# Shaping a minibinder against an anti-sigma factor antagonist

Target, an anti-sigma factor antagonist from Bacillota (possibly one domain of it): MEVEFISDKDSIRVVLSGEIDEYGAKMVRADIDDVIENTRDLRSMIFDMKNVTFIDSTGLGFVLGRYKKLRNRHAELLLANVPRQVDKVFCASGVYRFVPIVE

Starting binder, 66 residues: QSISDEELQLYKLAMDAYVRLLGDDEDAKRAAVEFQRLIDAGKYAEAMKVLDAVLEAVVNSDPDDQ

The two are predicted to dock like this:
């Protein structure tokens, strides 16, 4: 799994590519958490999931974990370009109640 | 009243994720057992209420727990 960060004012777009599973989340967790912890005045983080190919229970936990970290810093997590297979997971899990899709 | 095999697997996937996020605490484990019992009994609406309750606990828990 790969990650790219695109900053725009008080927003950061996180472009995720590959599988969000145990290994994928482990590969990118530290980089994402460092951005959350070290970005002053961060208002929102956008997970761009256009190139995400798979998500499992570990990946779902990863997304909700980042939501809680951002909320504690008074920022929001948003989802963009969610592929159909990932959308099924988010719909069934109830994640959209707390992490809105913007694109 | 039926639920597809795919939908059931997605609900189980979500329950597994949420119990781990709560640090496998005993209340979360009991909820997972109740969830499975309701699924096995075909009581899907009740099972979904259990899943929703566990999700609320996850969202309201301290991120430092895990």
């Amino acid at each position: 799994m790969e990650v790219e960060f695109i900053s725009d004012k008080d927003s950061i777009r996180v472009v995720l590519s590959g599988e969000i599973d145990e290994y994928g989340a482990k590969m990118v967790r530290a980089d994402i958490d460092d951005v959350i912890e070290n970005t002053r005045d961060l208002r929102s983080m956008i997970f761009d999931m256009k190139n995400v190919t798979f998500i499992d229970s570990t990946g779902l936990g990863f997304v909700l974990g980042r939501y809680k970290k951002l909320r504690n810093r008074h920022a929001e997590l948003l989802l963009a370009n969610v592929p159909r297979q990932v959308d099924k997971v988010f719909c069934a899990s109830g994640v959209y109640r707390f992490v809105p899709i913007v694109e | 009243q039926s639920i597809s095999d795919e939908e059931l697997q997605l609900y189980k996937l979500a329950m597994d994720a949420y119990v781990r996020l709560l640090g496998d605490d005993e209340d979360a484990k009991r909820a997972a057992v109740e969830f499975q019992r309701l699924i096995d009994a075909g009581k899907y609406a009740e099972a979904m209420k259990v899943l929703d309750a566990v999700l609320e606990a996850v969202v309201n828990s301290d991120p430092d727990d895990q």

The site is a mostly helical face of the target, running from D56 to N72 and from K88 to F98. Helix 1 of the binder lies across the target's S57, L60, L64, A92 and S93. Helix 3 meets the target's G94, R97, F98 and Y67, and the loop that follows reaches its K68.

All structures and outcomes here are computed predictions, and none is measured in an assay. Each design is made from the current lead, initially the starting binder, and compared with it. Mutations are always in the binder.

## Helix 1 beside the target's L60 and L64

The first design changes Y to L at position 18. The tyrosine rests against the target's L60 and L64 and hydrogen bonds to the backbone of its S93. Upon this mutation, the complex is predicted to form far less readily, and the lead is unchanged. Leucine only grazes L64, and the binder's P63 loses its packing against the target's K68. Tyrosine probably suits this spot because its ring covers a hydrophobic patch while its hydroxyl reaches a polar backbone group.

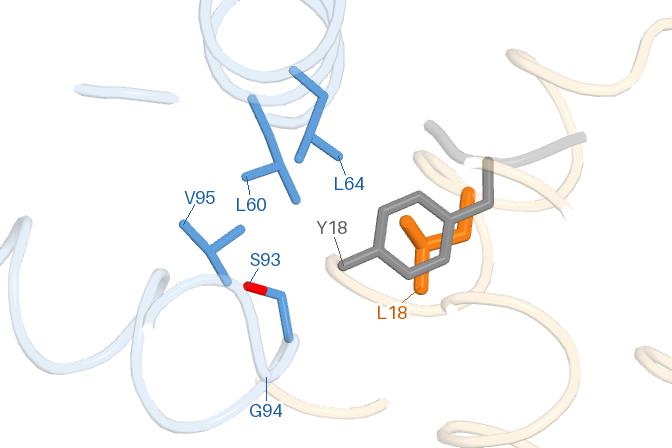
Y to L at position 18 near the target's L60, L64 and S93, with the old side chain gray, the new one orange and target residues blue. Only one of the repeated predictions is pictured each time, with dashes for its possible hydrogen bonds; the description keeps to bonds found in a majority of the models.

## Helix 3 and the borders of the site

The next design combines Y to F at position 11, M to H at 48, L to I at 55 and P to I at 63. On the target, Y11 touches A92 and M48 brushes it, L55 covers G94 and F98, and P63 meets K68 and N72. Our calculations indicate that the set disfavors complex formation, so it is dropped. F11 keeps A92, H48 has no lasting contact, I55 retains only F98, and I63 makes a backbone hydrogen bond to K68. The binder's Y18 gains packing with S93, while its V59 loses Y67. Thinner packing along helix 3 may be responsible, but no mutation is isolated.

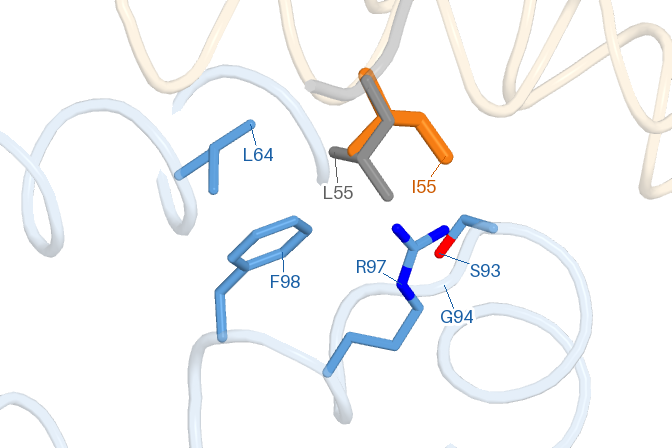
L to I at position 55, with the target's G94, R97 and F98.

Another design again changes L to I at position 55, now with L to S at 13, S to A at 61 and P to D at 63. Besides the contacts of L55 and P63, the lead has L13 against the target's D56 and S57, and S61 hydrogen bonded to its K68. If these mutations are introduced, the predicted verdict is severe impairment, and the lead stands. The binder cannot be placed reliably, so there are no new contacts to interpret. Replacing L13 and P63 with polar residues may remove too much nonpolar surface.

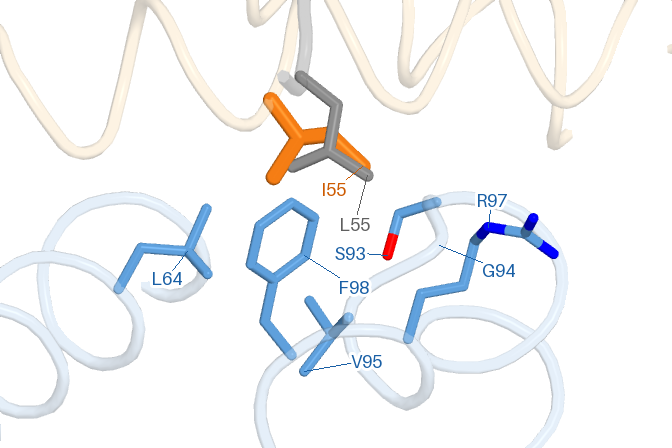
L to I at position 55, with the target's L64, G94 and F98.

A single mutation follows, R to E at position 20, where the arginine only skims the target's S57 and T58. The variant shows essentially unchanged predicted binding and is not kept. Glutamate finds no steady partner, and the binder's V59 loses contact with the target's Y67. Tolerance of a charge reversal suggests that position 20 contributes little in this lead.

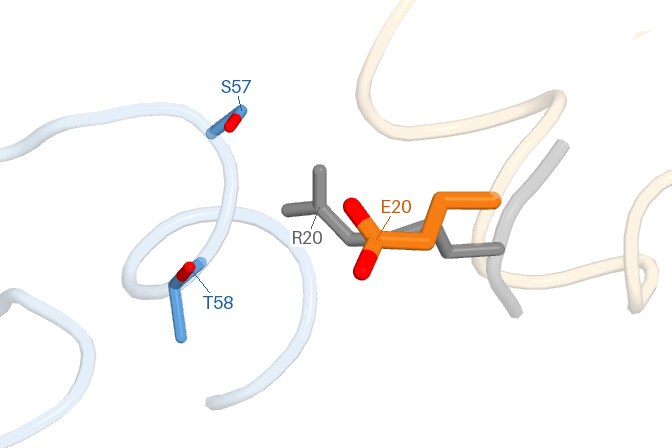
R to E at position 20, with the target's S57 and T58.

Changing L to V at position 55 alters only the residue covering the target's G94 and F98. It leaves the modelled hold far looser than that of the current lead, which stays. Like isoleucine, valine keeps F98 but misses G94, and the binder's Y18 picks up packing with S93. Glycine has no side chain, so a partner must reach in to touch it. Leucine, which branches farther from the backbone, probably does so better than either β-branched residue, and it also favors a helix more.

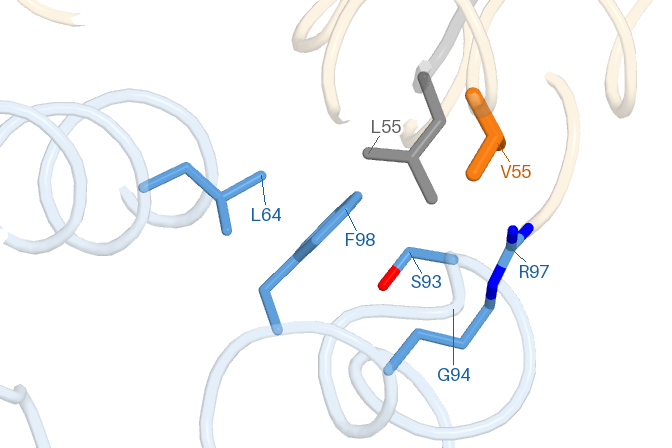
L to V at position 55, with the target's G94 and F98.

The next design changes E to R at position 6, L to I at 10, L to Q at 55 and V to E at 59. E6 forms a salt bridge with the target's K88, L10 lies against K88, V89 and A92, and L55 covers G94 and F98. V59 contacts Y67 and F98, with a backbone hydrogen bond to R71. Upon these mutations, the complex is expected to form much less readily, and they are discarded. No trustworthy arrangement emerges. Placing a positive charge beside K88 and polar groups against F98 could each do harm, but their effects cannot be separated.

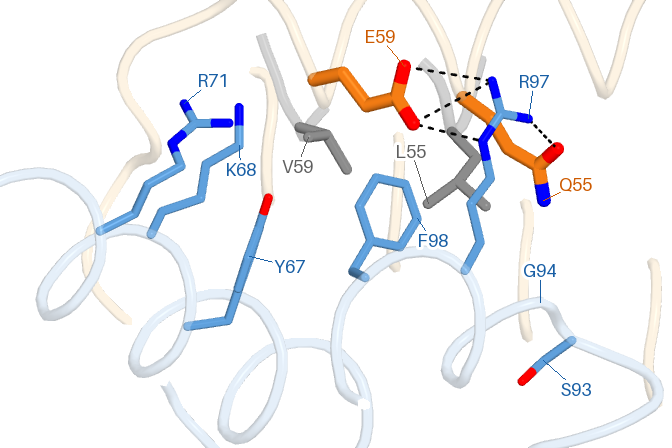
L to Q at position 55 and V to E at 59, with the target's Y67, G94 and F98.

## Polar contacts at the target's S57 and R97

In the design with D to Q at position 16, the outgoing aspartate both touches and hydrogen bonds to the target's S57. Our calculations indicate that the mutation is roughly neutral toward complex formation, so the lead keeps D16. Glutamine stays against S57 without the hydrogen bond. That bond probably adds little, as is common where water can satisfy the same groups.

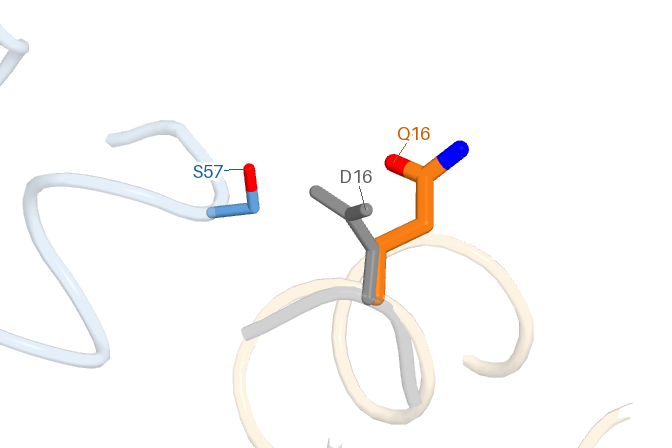
D to Q at position 16, with the target's S57.

Changing D to I at position 52 replaces a residue that forms a salt bridge with the target's R97. If it is introduced, the predicted verdict is little or no change, and the lead stays. Isoleucine rests against R97, and the salt bridge from the binder's E56 to that arginine also disappears. Either these ion pairs are worth little or the new packing offsets their loss.

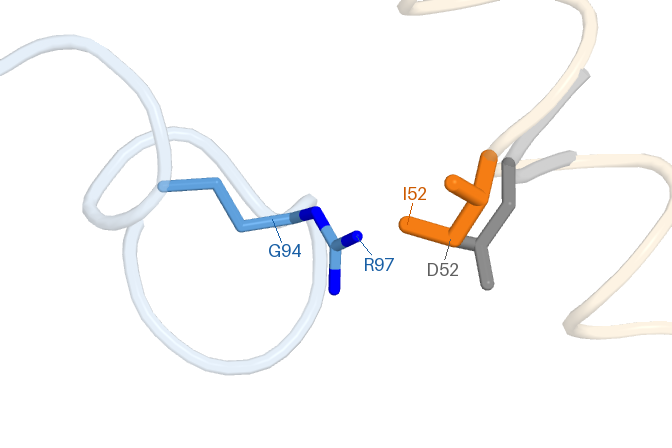
D to I at position 52, with the target's G94 and R97.

## The face from the target's G61 to F98

The next mutation is V to M at position 59. The valine contacts the target's Y67 and F98, and its backbone hydrogen bonds to R71. The variant shows improved predicted binding and becomes the current lead. Methionine preserves those contacts and also reaches the target's L64. Elsewhere, the binder's L13 gains packing with V89 and its Y18 with S93. A longer, flexible, nonpolar side chain probably fills the space among L64, Y67 and F98 more completely.

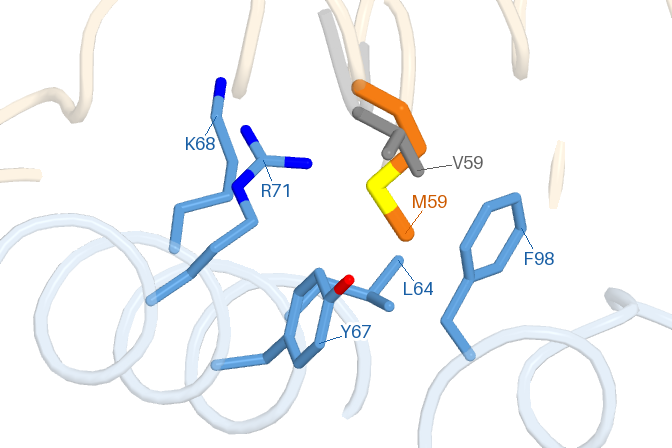
V to M at position 59, with the target's L64, Y67, R71 and F98.

On this lead, A to K at position 14 replaces a methyl group that sits against the target's S93. The mutation leaves the predicted hold much looser and is rejected. The model finds no dependable placement for the binder. Helix 1 likely approaches too closely here to accommodate a long, charged side chain.

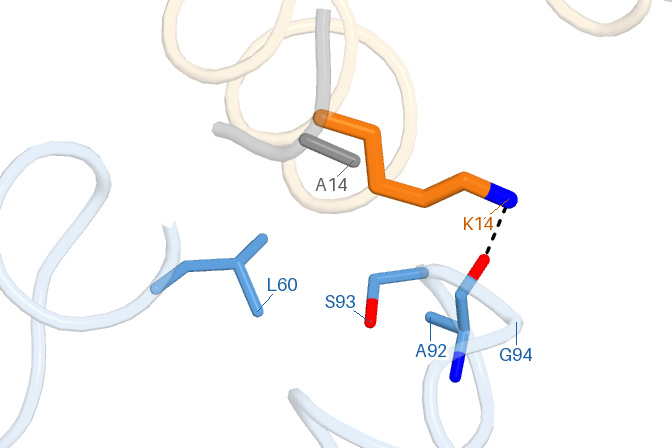
A to K at position 14, with the target's L60, A92 and S93.

Another design combines L to V at position 10, A to S at 14, L to F at 21 and M to K at 59. On the target, L10 touches K88, V89 and A92, A14 touches S93, L21 meets G61 and L64, and M59 lies among L64, Y67 and F98. Upon these mutations, the complex is computed to form far less readily, and the lead is retained. The binding geometry is too uncertain to read. A lysine in the hydrophobic pocket, near the target's positive K68 and R71, is one plausible cause among several.

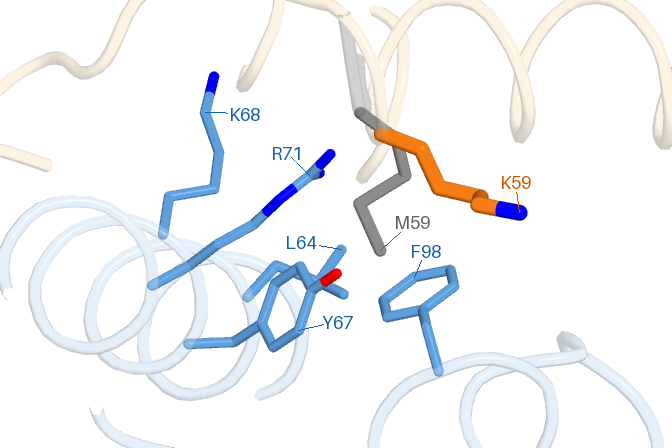
M to K at position 59, with the target's L64, Y67, K68, R71 and F98.

The following design changes A to I at position 14, R to N at 20, L to T at 21 and M to F at 59. A14, L21 and M59 start with the contacts just described, and in this lead R20 hydrogen bonds to the target's S57 and T58. Our calculations indicate that the combination strongly disfavors complex formation, so it is set aside. Again the binder has no reliable placement. Crowding at position 14 would agree with the lysine result, although the other mutations may matter as much.

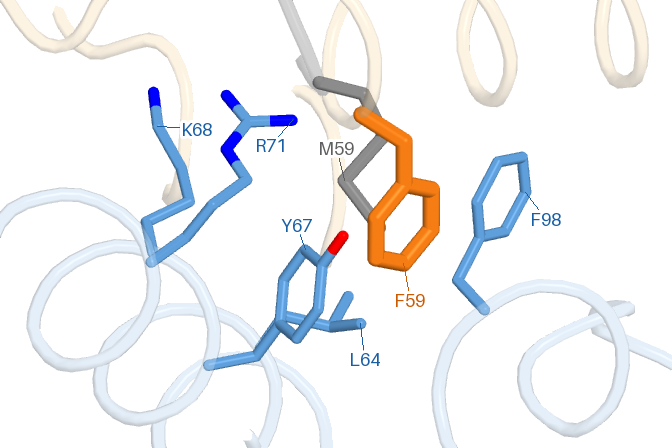
M to F at position 59, with the target's L64, Y67 and F98.

Changing L to M at position 21 alone replaces the leucine lying against the target's G61 and L64. If it is introduced, the predicted verdict is improvement, and this design becomes the current lead. Methionine touches the same residues. The binder's D16 recovers its packing and hydrogen bond with S57, which the previous lead lacks, while its L13 loses V89. These contacts do not clearly explain the gain, though an unbranched chain may settle more easily over the shallow surface at G61.

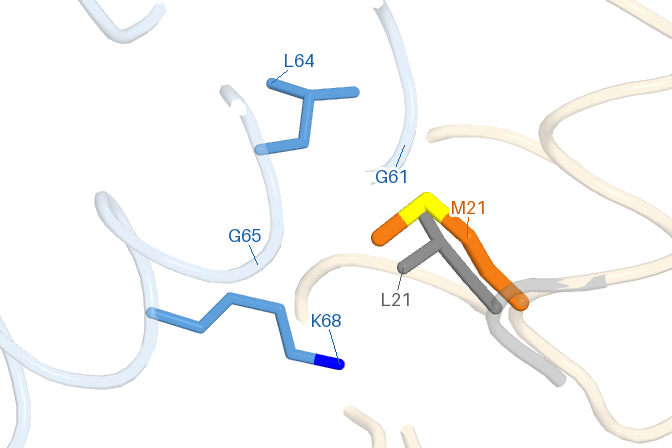
L to M at position 21, with the target's G61, L64, G65 and K68.

## The binder's loop and the rim of the interface

The next design changes S to A at position 61, where the binder's serine hydrogen bonds to the target's K68 through both backbone and side chain. The variant shows about the same predicted binding, and the lead keeps its serine. Alanine preserves the backbone bond, suggesting that the hydroxyl is dispensable.

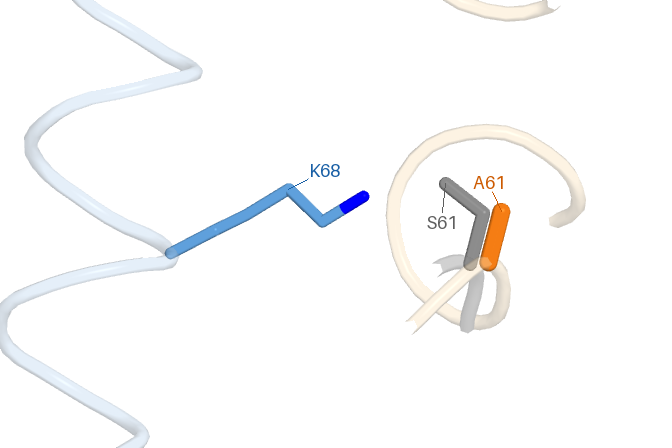
S to A at position 61, with the target's K68.

A further design combines E to L at position 6, R to K at 20, L to W at 51 and E to A at 56. E6 and E56 form salt bridges with the target's K88 and R97, respectively, R20 hydrogen bonds to S57 and T58, and L51 lightly touches A92. The set leaves the modelled hold far looser and is not carried forward. L6 and K20 only graze the old partners, A56 has no stable contact, and W51 presses against S93. The binder's L55 gains R97, while its D16 loses S57. Several polar contacts may matter collectively, or tryptophan may crowd the close approach at S93.

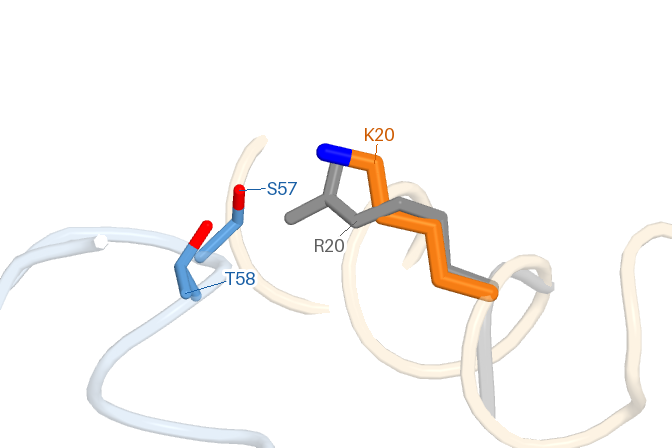
R to K at position 20, with the target's S57 and T58.

Another design changes Y to L at position 11, D to A at 52, P to N at 63 and D to N at 65. Y11 touches the target's A92, D52 pairs with R97, P63 lies against K68 and N72, and D65 has no regular partner. Upon these mutations, the complex is predicted to form more readily, and the design becomes the current lead. L11 keeps A92, A52 just brushes R97, N63 makes a backbone hydrogen bond to K68, and N65 remains free. The binder's S61 loses its side-chain bond to K68. Removing proline may let the loop settle differently, but the contacts do not account for the gain, and no single mutation can be credited.

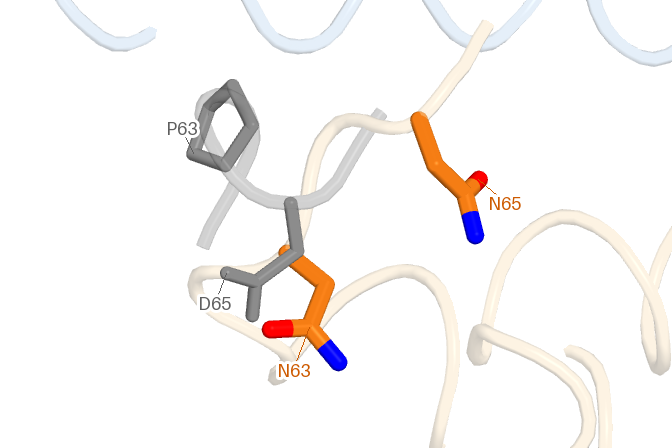
P to N at position 63 and D to N at 65, with the old binder laid onto the new pose and no target residue near enough to draw.

## The resulting complex

That design is the best overall. It carries L11, M21, A52, M59, N63 and N65, and is predicted to bind far better than the starting binder, with a confidently modelled interface. In this model the binder's D64 also forms salt bridges with the target's R66 and K69, and its Q66 reaches the target's R29 and G61.

Final sequence: QSISDEELQLLKLAMDAYVRMLGDDEDAKRAAVEFQRLIDAGKYAEAMKVLAAVLEAVMNSDNDNQ

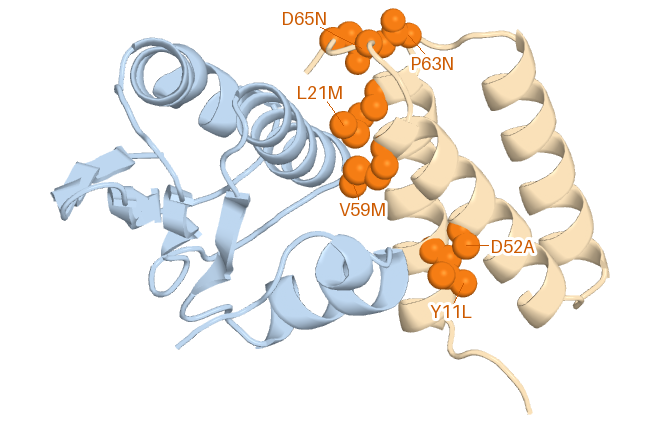
The whole final complex, with the target pale blue, the binder pale orange and side chains that differ from the start as orange spheres.

## What the target wants from a binder

The predictions favor close nonpolar packing over the target's L60, G61, L64, Y67, G94 and F98. On the binder, that means tyrosine at 18 to cover the leucines and hydrogen bond to the S93 backbone, a small alanine at 14, and leucine at 55 to reach G94. Flexible methionines are preferred to leucine at 21 and valine at 59. L10 and L13, and the pairing of E6 with the target's K88, persist in every lead, although none is tested alone.

The rim appears more forgiving, since the polar side chains at binder positions 16, 20, 52 and 61 can each be replaced with little predicted effect. The loop can hold the target's K68 through backbone hydrogen bonds. The predictions argue most clearly against leucine at 18, a β-branched residue at 55 and a long, charged residue at 14. Polar or charged side chains at 55 and 59 also look unpromising, though that evidence comes only from combined mutations.